# Changing a minibinder against a Clostridia LuxR-family regulatory protein

The starting design is a helical minibinder of 70 residues that rests mainly by its fourth helix against the target, a LuxR-family regulatory protein from Clostridia. All structures and binding changes described here are computational predictions, not experimental observations.

Target sequence: MTRTEVLRKIKEKQREVAIQVAQEALKELGIEPGKLSVDETSSNVRRDVSDYEIGLLYFLGYSTYRIASRLGLSAAGVKYRLEKMGIYEYANDLTMYINGNTVE

Starting design: SIEPVLEILSATAGPEYARVAKYVVTKEEIEEVERLYAKRNNMTEEDILELSKVMHRISLKAFVYIMENQ

This is the structural model for those sequences.
Amino acid sequence: MTRTEVLRKIKEKQREVAIQVAQEALKELGIEPGKLSVDETSSNVRRDVSDYEIGLLYFLGYSTYRIASRLGLSAAGVKYRLEKMGIYEYANDLTMYINGNTVE
Amino acid sequence: SIEPVLEILSATAGPEYARVAKYVVTKEEIEEVERLYAKRNNMTEEDILELSKVMHRISLKAFVYIMENQ
Repeated sequence: MTRTEVLRKIKEKQREVAIQVAQEALKELGIEPGKLSVDETSSNVRRDVSDYEIGLLYFLGYSTYRIASRLGLSAAGVKYRLEKMGIYEYANDLTMYINGNTVE
Repeated sequence: SIEPVLEILSATAGPEYARVAKYVVTKEEIEEVERLYAKRNNMTEEDILELSKVMHRISLKAFVYIMENQ
């Protein structure tokens, strides 16, 4: 495997193992991402949902559309905020991201 | 050496994550990543799985660090 192929596989595999790994790490850090999303029934159009909670759900393996549905946000809004935080891997897709780092 | 961690983070998450990695990685994580990444052309599926687990953990810790220190 080339280095680029290894990096792509790591990124893909991270999403597959995200739930287990992130849950264990957050527990060790004392962080509970679900508390901010417990009140999904509240009026939730883009108000106080933090970028921190959106990012934690993304690390837990949620897609942008699942995050949007859970938090009552638009998928485009979730994607935009993840990009602003520098962590939306699907928005930058593997090809664009690798090219930006000039790896080979 | 922390360099394998930095290389992988820069490629999979971004340079901002690589920049803070030194504040969140443990010696054990550095050694594990270095050992696994040295095999990169000969990594088994199990090696890729283990490396991906360590890197996801490191990436999440870096994210938490960034969010709590901005």

On binder helix 4, L60, F63 and V64 meet a largely nonpolar surface that includes target L26, L29, Y52 and F59. Binder R57 forms a salt bridge with target E28, and binder E68 hydrogen-bonds to target Y52. Helix 1 lies against target R3, L7, I10 and K11. Below, residues belong to the binder unless marked as the target's. Each candidate is made from and compared with the reference, the best design so far.

1. Do the changes E7K and K53P make this a weaker binder of the target? Prediction: Not weaker; stronger, in fact. Position 7 on helix 1 gives up its salt bridge with target R3 and only grazes target Y97. On helix 4, proline keeps the contact with target V17 but loses target V21. The pose shifts: helix 1 leaves target L7 and I10, with A11 settling against target Y97 and T12 against target D93 and L94. This new seating may explain the gain, though neither change can be credited alone. Both are carried forward.

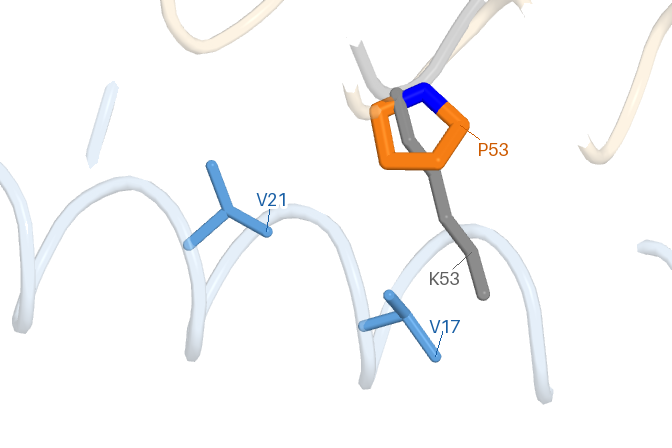
K53P near target V17 and V21, with the old binder laid onto the new pose, the old side chain gray, the new one orange and target residues blue. Only one of the repeated predictions is pictured each time, with dashes for its possible hydrogen bonds; a bond that most other predictions lack is treated as absent in the text.

2. Is binding to the target preserved with S52D and S59G, both on helix 4? Prediction: No, it is reduced. S52 hydrogen-bonds to target Q14, whereas aspartate lies against nonpolar target L94. S59 rests on target F59 and Y90, while glycine hardly reaches the former. A charge beside a nonpolar side chain and a flexible glycine within a helix could each be costly. The reference stays.

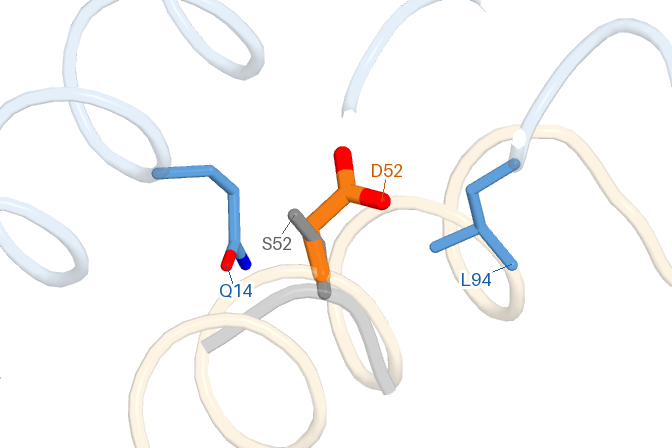
S52D with target Q14 and L94.

3. Is the R57D candidate likely to gain or lose affinity for the target? Prediction: Likely to lose a great deal. From helix 4, R57 lies along target V21 and A25 and pairs with target E28. The candidate has no reliable pose, so its contacts are unknown. Aspartate is short and negative, and would presumably replace the attraction to that glutamate with repulsion. Arginine is kept.

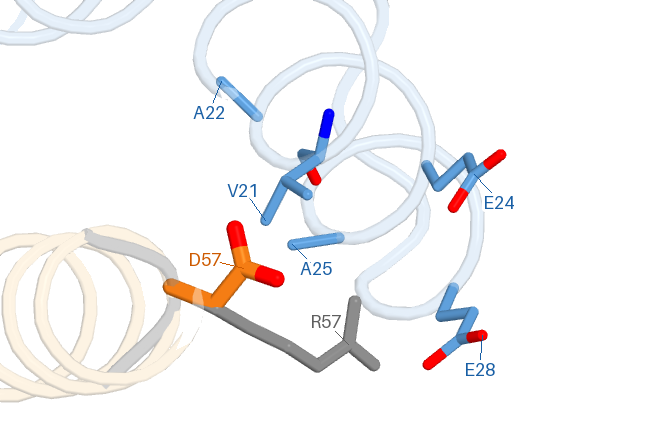
R57D, laid onto the earlier design's pose, with target V21, A22, E24, A25 and E28.

4. How do I8L and R57N alter the interaction with the target? Prediction: It is greatly diminished. On helix 1, leucine touches target Y97 just as isoleucine does. N57 meets target V17 in place of target V21, A25 and E28. Y37 also loses target Y97, and V64 loses target L29. The changes are not separated, but this result and R57D both suggest that position 57 needs length and positive charge. Neither change is kept.

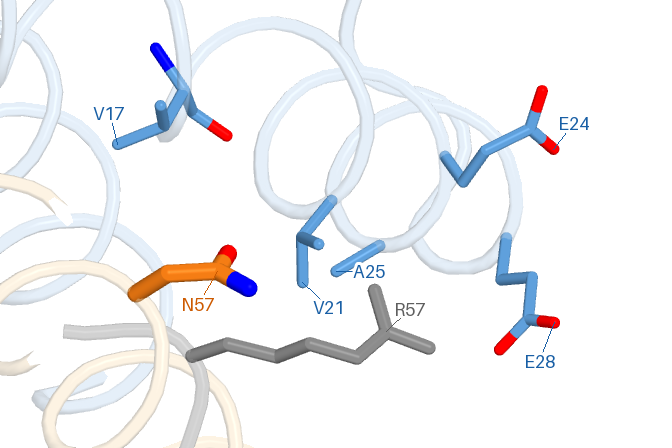
R57N with target V17, V21, E24, A25 and E28.

5. Does the L60Y candidate bind the target more tightly than the reference? Prediction: No; binding is far weaker. L60, on helix 4, fits among target A22, L26 and F59. With tyrosine the binder cannot be placed with confidence. A plausible reading is that this nonpolar pocket suits neither a larger ring nor its hydroxyl. Leucine stays.

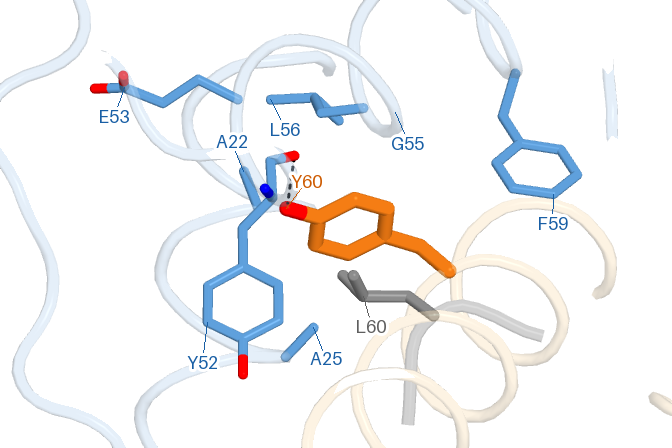
L60Y with nearby target residues, including A22, A25, L56 and F59.

6. Does the V64I change weaken binding to the target? Prediction: Not weaker, just about equivalent. V64, late in helix 4, contacts target L29, I31 and Y52. Isoleucine keeps these and also reaches target L56. The site seems to have room for a slightly larger branched side chain without rewarding it. The reference keeps valine.

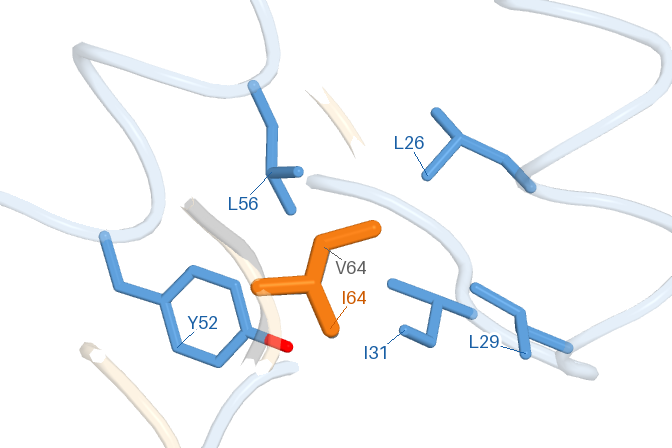
V64I with target L26, L29, I31, Y52 and L56.

7. Is binding preserved in the L49I candidate? Prediction: Yes, essentially preserved. Early in helix 4, L49 leans on target I10, and isoleucine touches both target I10 and Q14. The two side chains share size and nonpolar character, and their different branching appears to matter little in this reference. The change is not carried forward.

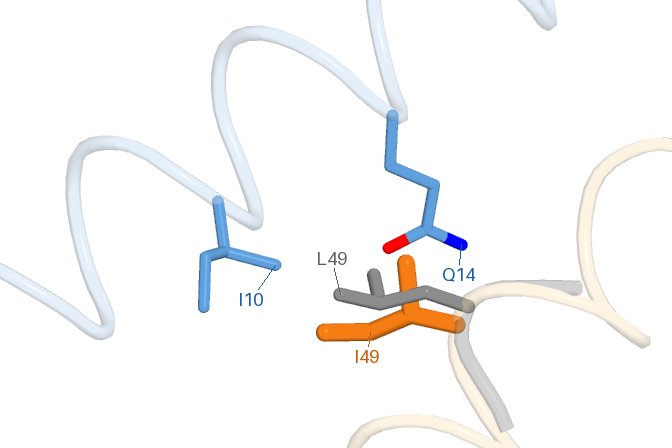
L49I with target I10 and Q14.

8. Is a candidate with T12I and L49F likely to gain or lose affinity? Prediction: Likely neither; affinity probably holds. On helix 1, I12 keeps threonine's contacts with target D93 and L94 and adds target Y90. Position 49 moves from target I10 to target K13 and Q14, while V64 loses target Y52. Gains and losses may cancel, or each may be small. The reference is unchanged.

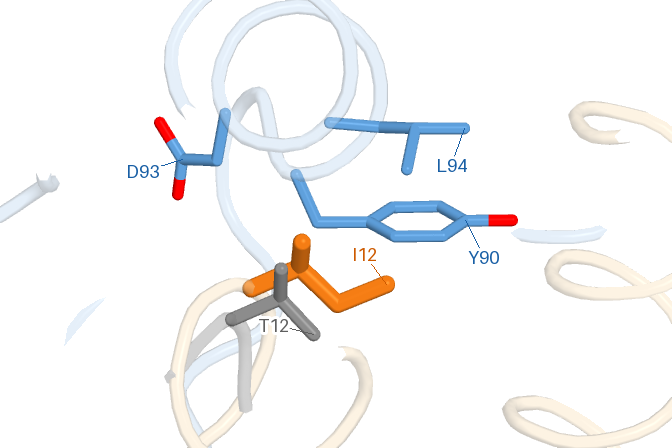
T12I with target Y90, D93 and L94.

9. What do M67K and E68D, at the end of helix 4, do to the interaction? Prediction: They diminish it. M67 touches target Y52 and M85, but lysine retains only the tyrosine. The shorter D68 loses the hydrogen bond to target Y52 and scarcely touches it, and V64 parts from the same ring. A looser hold around this tyrosine is a likely cause, though either change could be responsible. Both are dropped.

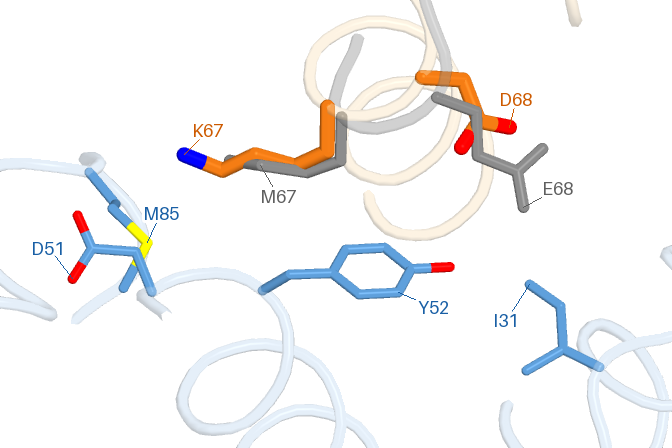
M67K and E68D with target I31, D51, Y52 and M85.

10. With L60N and F63P, does the binder hold the target more tightly than the reference does? Prediction: No; binding is much weaker. In the reference, F63 on helix 4 spans target Y52, G55, L56, F59, M85 and I87, next to the L60 pocket. No dependable pose emerges for the candidate. Asparagine brings a polar group to a nonpolar site, while proline removes the ring and may distort the helix, so both are plausible causes. Neither is kept.

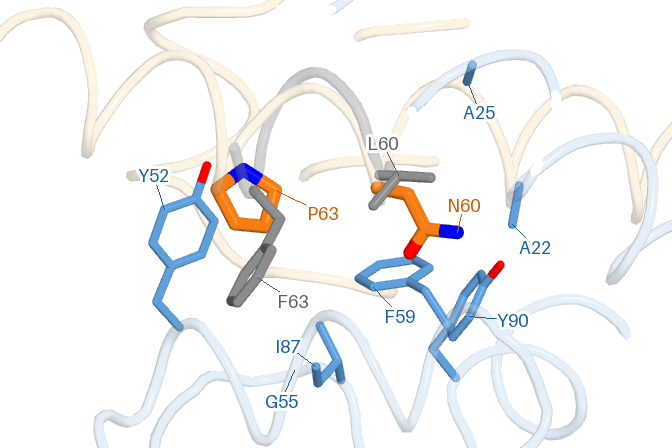
F63P and L60N, laid onto the earlier design's pose, with target residues including A22, Y52, F59 and I87.

11. Do L51F and F63L make this a weaker binder? Prediction: Yes, a far weaker one. In the reference, L51 on helix 4 touches target I98, and F63 covers the broad patch around target Y52 and F59. The candidate's placement is too uncertain to give new contacts. Leucine may be too small to stand in for the ring at 63, but this pair alone cannot assign the loss. The reference stands.

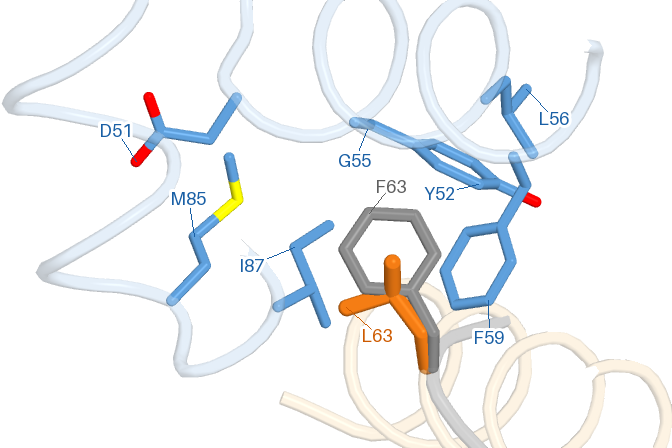
F63L, laid onto the earlier design's pose, with target residues including Y52, L56, F59, M85 and I87.

12. Is binding preserved with P53W and L60F? Prediction: No, it is sharply reduced. Both changes put large rings on helix 4, one where proline meets target V17 and one where leucine meets target A22, L26 and F59. Crowding is a reasonable guess, but there is no trustworthy pose to show it. Both changes are set aside.

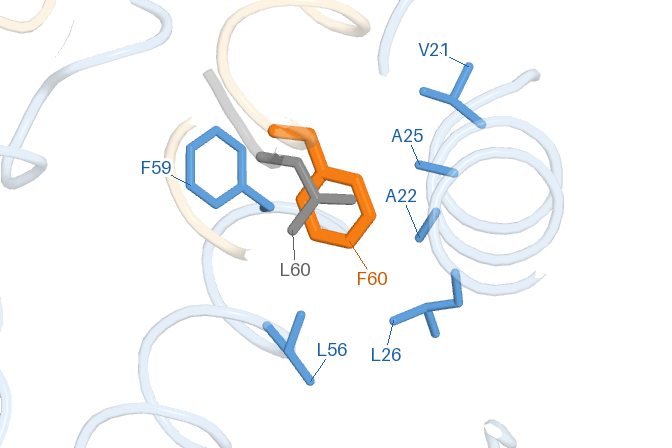
L60F with target V21, A22, A25, L26, L56 and F59.

13. Is the E68Y candidate likely to gain or lose affinity? Prediction: Likely to lose it, by a wide margin. Tyrosine still lies against target Y52 but lacks the hydrogen bond that glutamate makes to it. Elsewhere, Y37 loses its packing against target Y97. Together with the candidate containing E68D, this suggests that position 68 needs a hydrogen-bond partner with suitable reach. Glutamate stays.

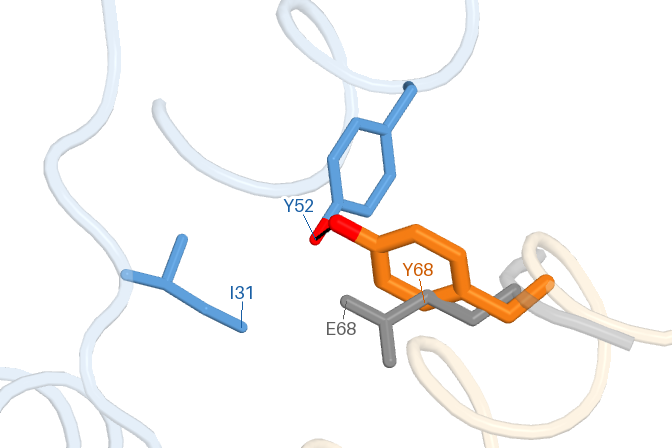
E68Y with target I31 and Y52.

14. How does L51F on its own alter the interaction? Prediction: The interaction is enhanced. Phenylalanine contacts target I98, as leucine does. Nearby, E45 gains a salt bridge with target K13 and I48 meets target Q14, while Y37 loses target Y97 and L49 loses target I10. The larger ring may seat the start of helix 4 more favorably. The result also points to F63L, alone or in combination, as the trouble in candidate 11. L51F joins the reference.

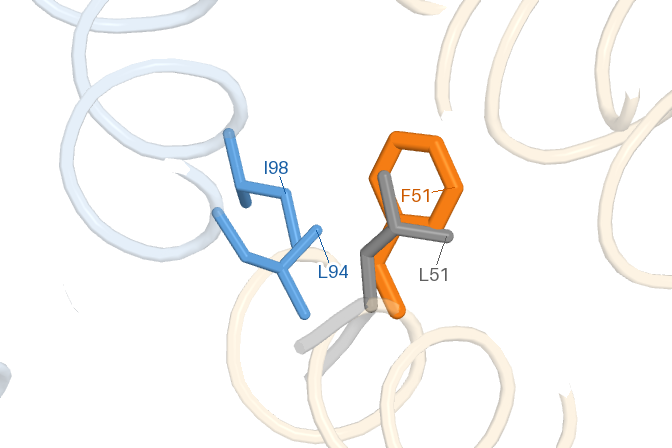
L51F with target L94 and I98.

15. Does L49I, now alongside F51, give tighter binding than the reference? Prediction: No; binding is weaker. Here L49 contacts target K13 and Q14, and isoleucine keeps only the lysine. The salt bridge from E45 to target K13 and the contact from I48 to target Q14 disappear, although H56 gains a hydrogen bond to the backbone of target F59. The same change is neutral in candidate 7, so its cost seems to depend on how the helix sits. Leucine remains.

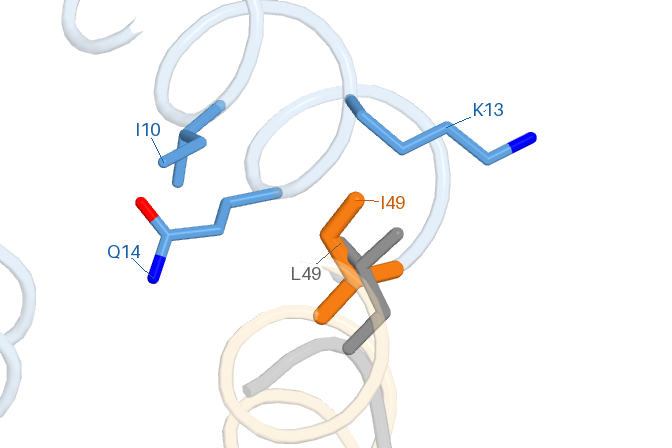
L49I with target I10, K13 and Q14.

16. Does the N41S change make this a weaker binder? Prediction: Yes, a weaker binder. In the loop before helix 4, N41 makes a backbone-to-backbone hydrogen bond with target N101. Serine only brushes target N101 and T102. Several hydrogen bonds form elsewhere, but H56 loses target Y90 and I48 loses target Q14. A side chain can influence loop shape, which may be how this change undoes a backbone bond. It is not kept.

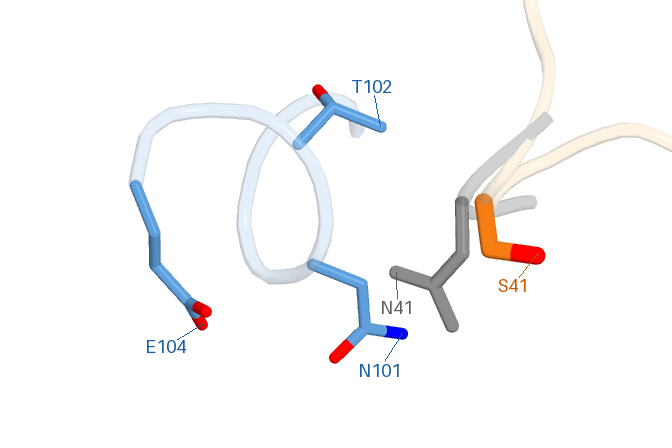
N41S with target N101, T102 and E104.

17. Is binding preserved in the candidate with S59D and L60M? Prediction: No, it is greatly reduced. S59 touches target F59 and hydrogen-bonds to target Y90, while aspartate keeps only the phenylalanine contact. Methionine has the same partners as leucine, target A22, L26 and F59, and I48 loses target Q14 and I98. A partly buried charge at 59 or a more flexible side chain at 60 could account for the loss. The reference keeps S59 and L60.

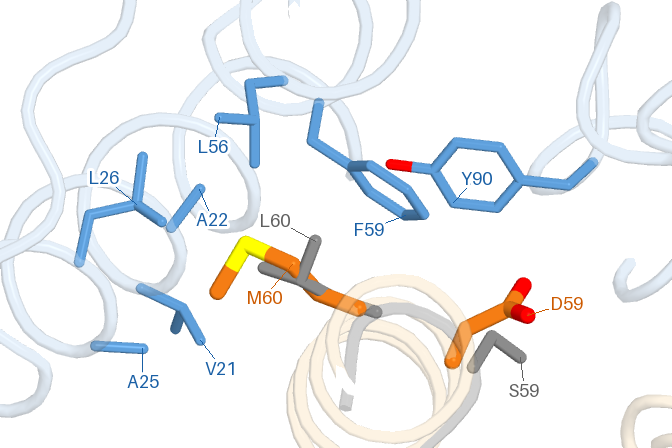
L60M and S59D with target residues including A22, L26, F59 and Y90.

18. Is L60F alone likely to raise or lower affinity? Prediction: Likely to lower it considerably. The ring keeps leucine's partners and adds target A25 and L56. However, E45 loses its salt bridge with target K13, I48 loses target Q14, and E29 comes close to the like charge of target E28. The extra bulk apparently disturbs the wider interface, so more local contact need not mean a better fit. Leucine is retained.

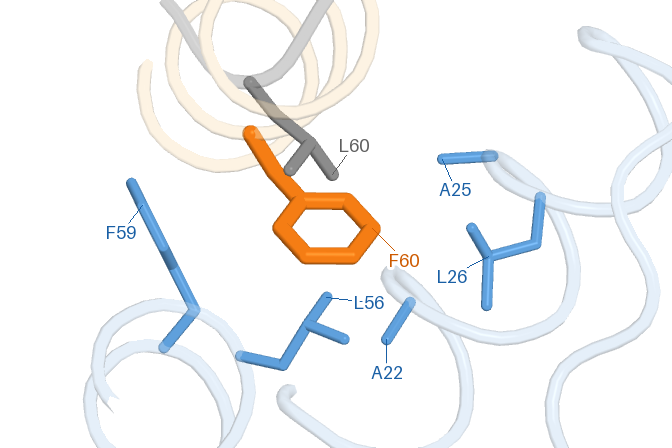
L60F with target A22, A25, L26, L56 and F59.

19. Does the candidate with A13M and P53K bind more tightly than the reference? Prediction: Yes, it binds more tightly. On helix 1, A13 skims target G86 and Y90, and methionine extends this light contact to target F59 and I87. Lysine returns to position 53, keeping target V17 and regaining target V21; it also generally suits a helix better than proline. I48 loses target I98, and H56 loses its hydrogen bond to target Y90. Either change may supply the gain, and both are carried forward.

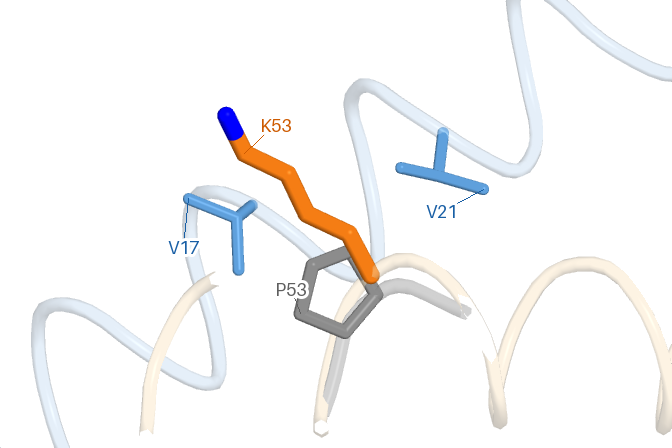
P53K with target V17 and V21.

Candidate 19 is the best design overall and is predicted to bind far better than the start, with a confidently modelled interface. It differs from the start by E7K, A13M and L51F.

Final design: SIEPVLKILSATMGPEYARVAKYVVTKEEIEEVERLYAKRNNMTEEDILEFSKVMHRISLKAFVYIMENQ

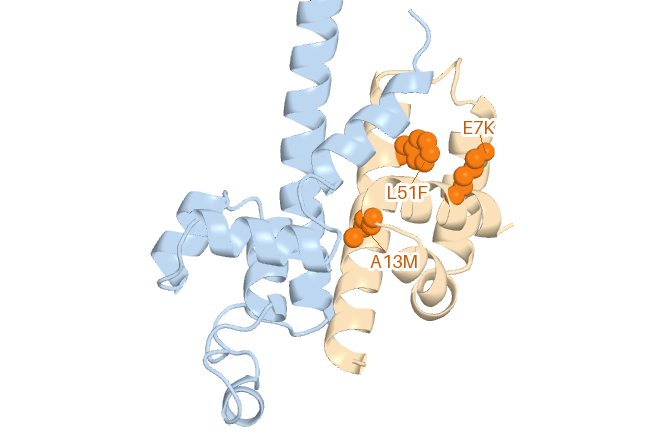
The whole final complex, with the target pale blue, the binder pale orange and the side chains that differ from the start as orange spheres.

For this target, the predictions favor a helix with a closely fitted nonpolar face: leucine at 60 against target A22, L26 and F59, phenylalanine at 63 across the patch around target Y52 and F59, and valine or isoleucine at 64. Around that core they favor a long positive side chain at 57 facing target E24 and E28, and glutamate at 68 to hydrogen-bond with target Y52. Phenylalanine at 51, against target I98, is the only change predicted to help when tested alone, and with it leucine at 49 and asparagine at 41 are preferred. Support for K7, M13, S52, K53, S59 and M67 comes only from paired changes.

The predictions disfavor aromatic rings at 60, a short acidic side chain at 57 and loss of the hydrogen bond at 68. Less directly, they argue against removing the ring at 63 or placing aspartate at 52 or 59.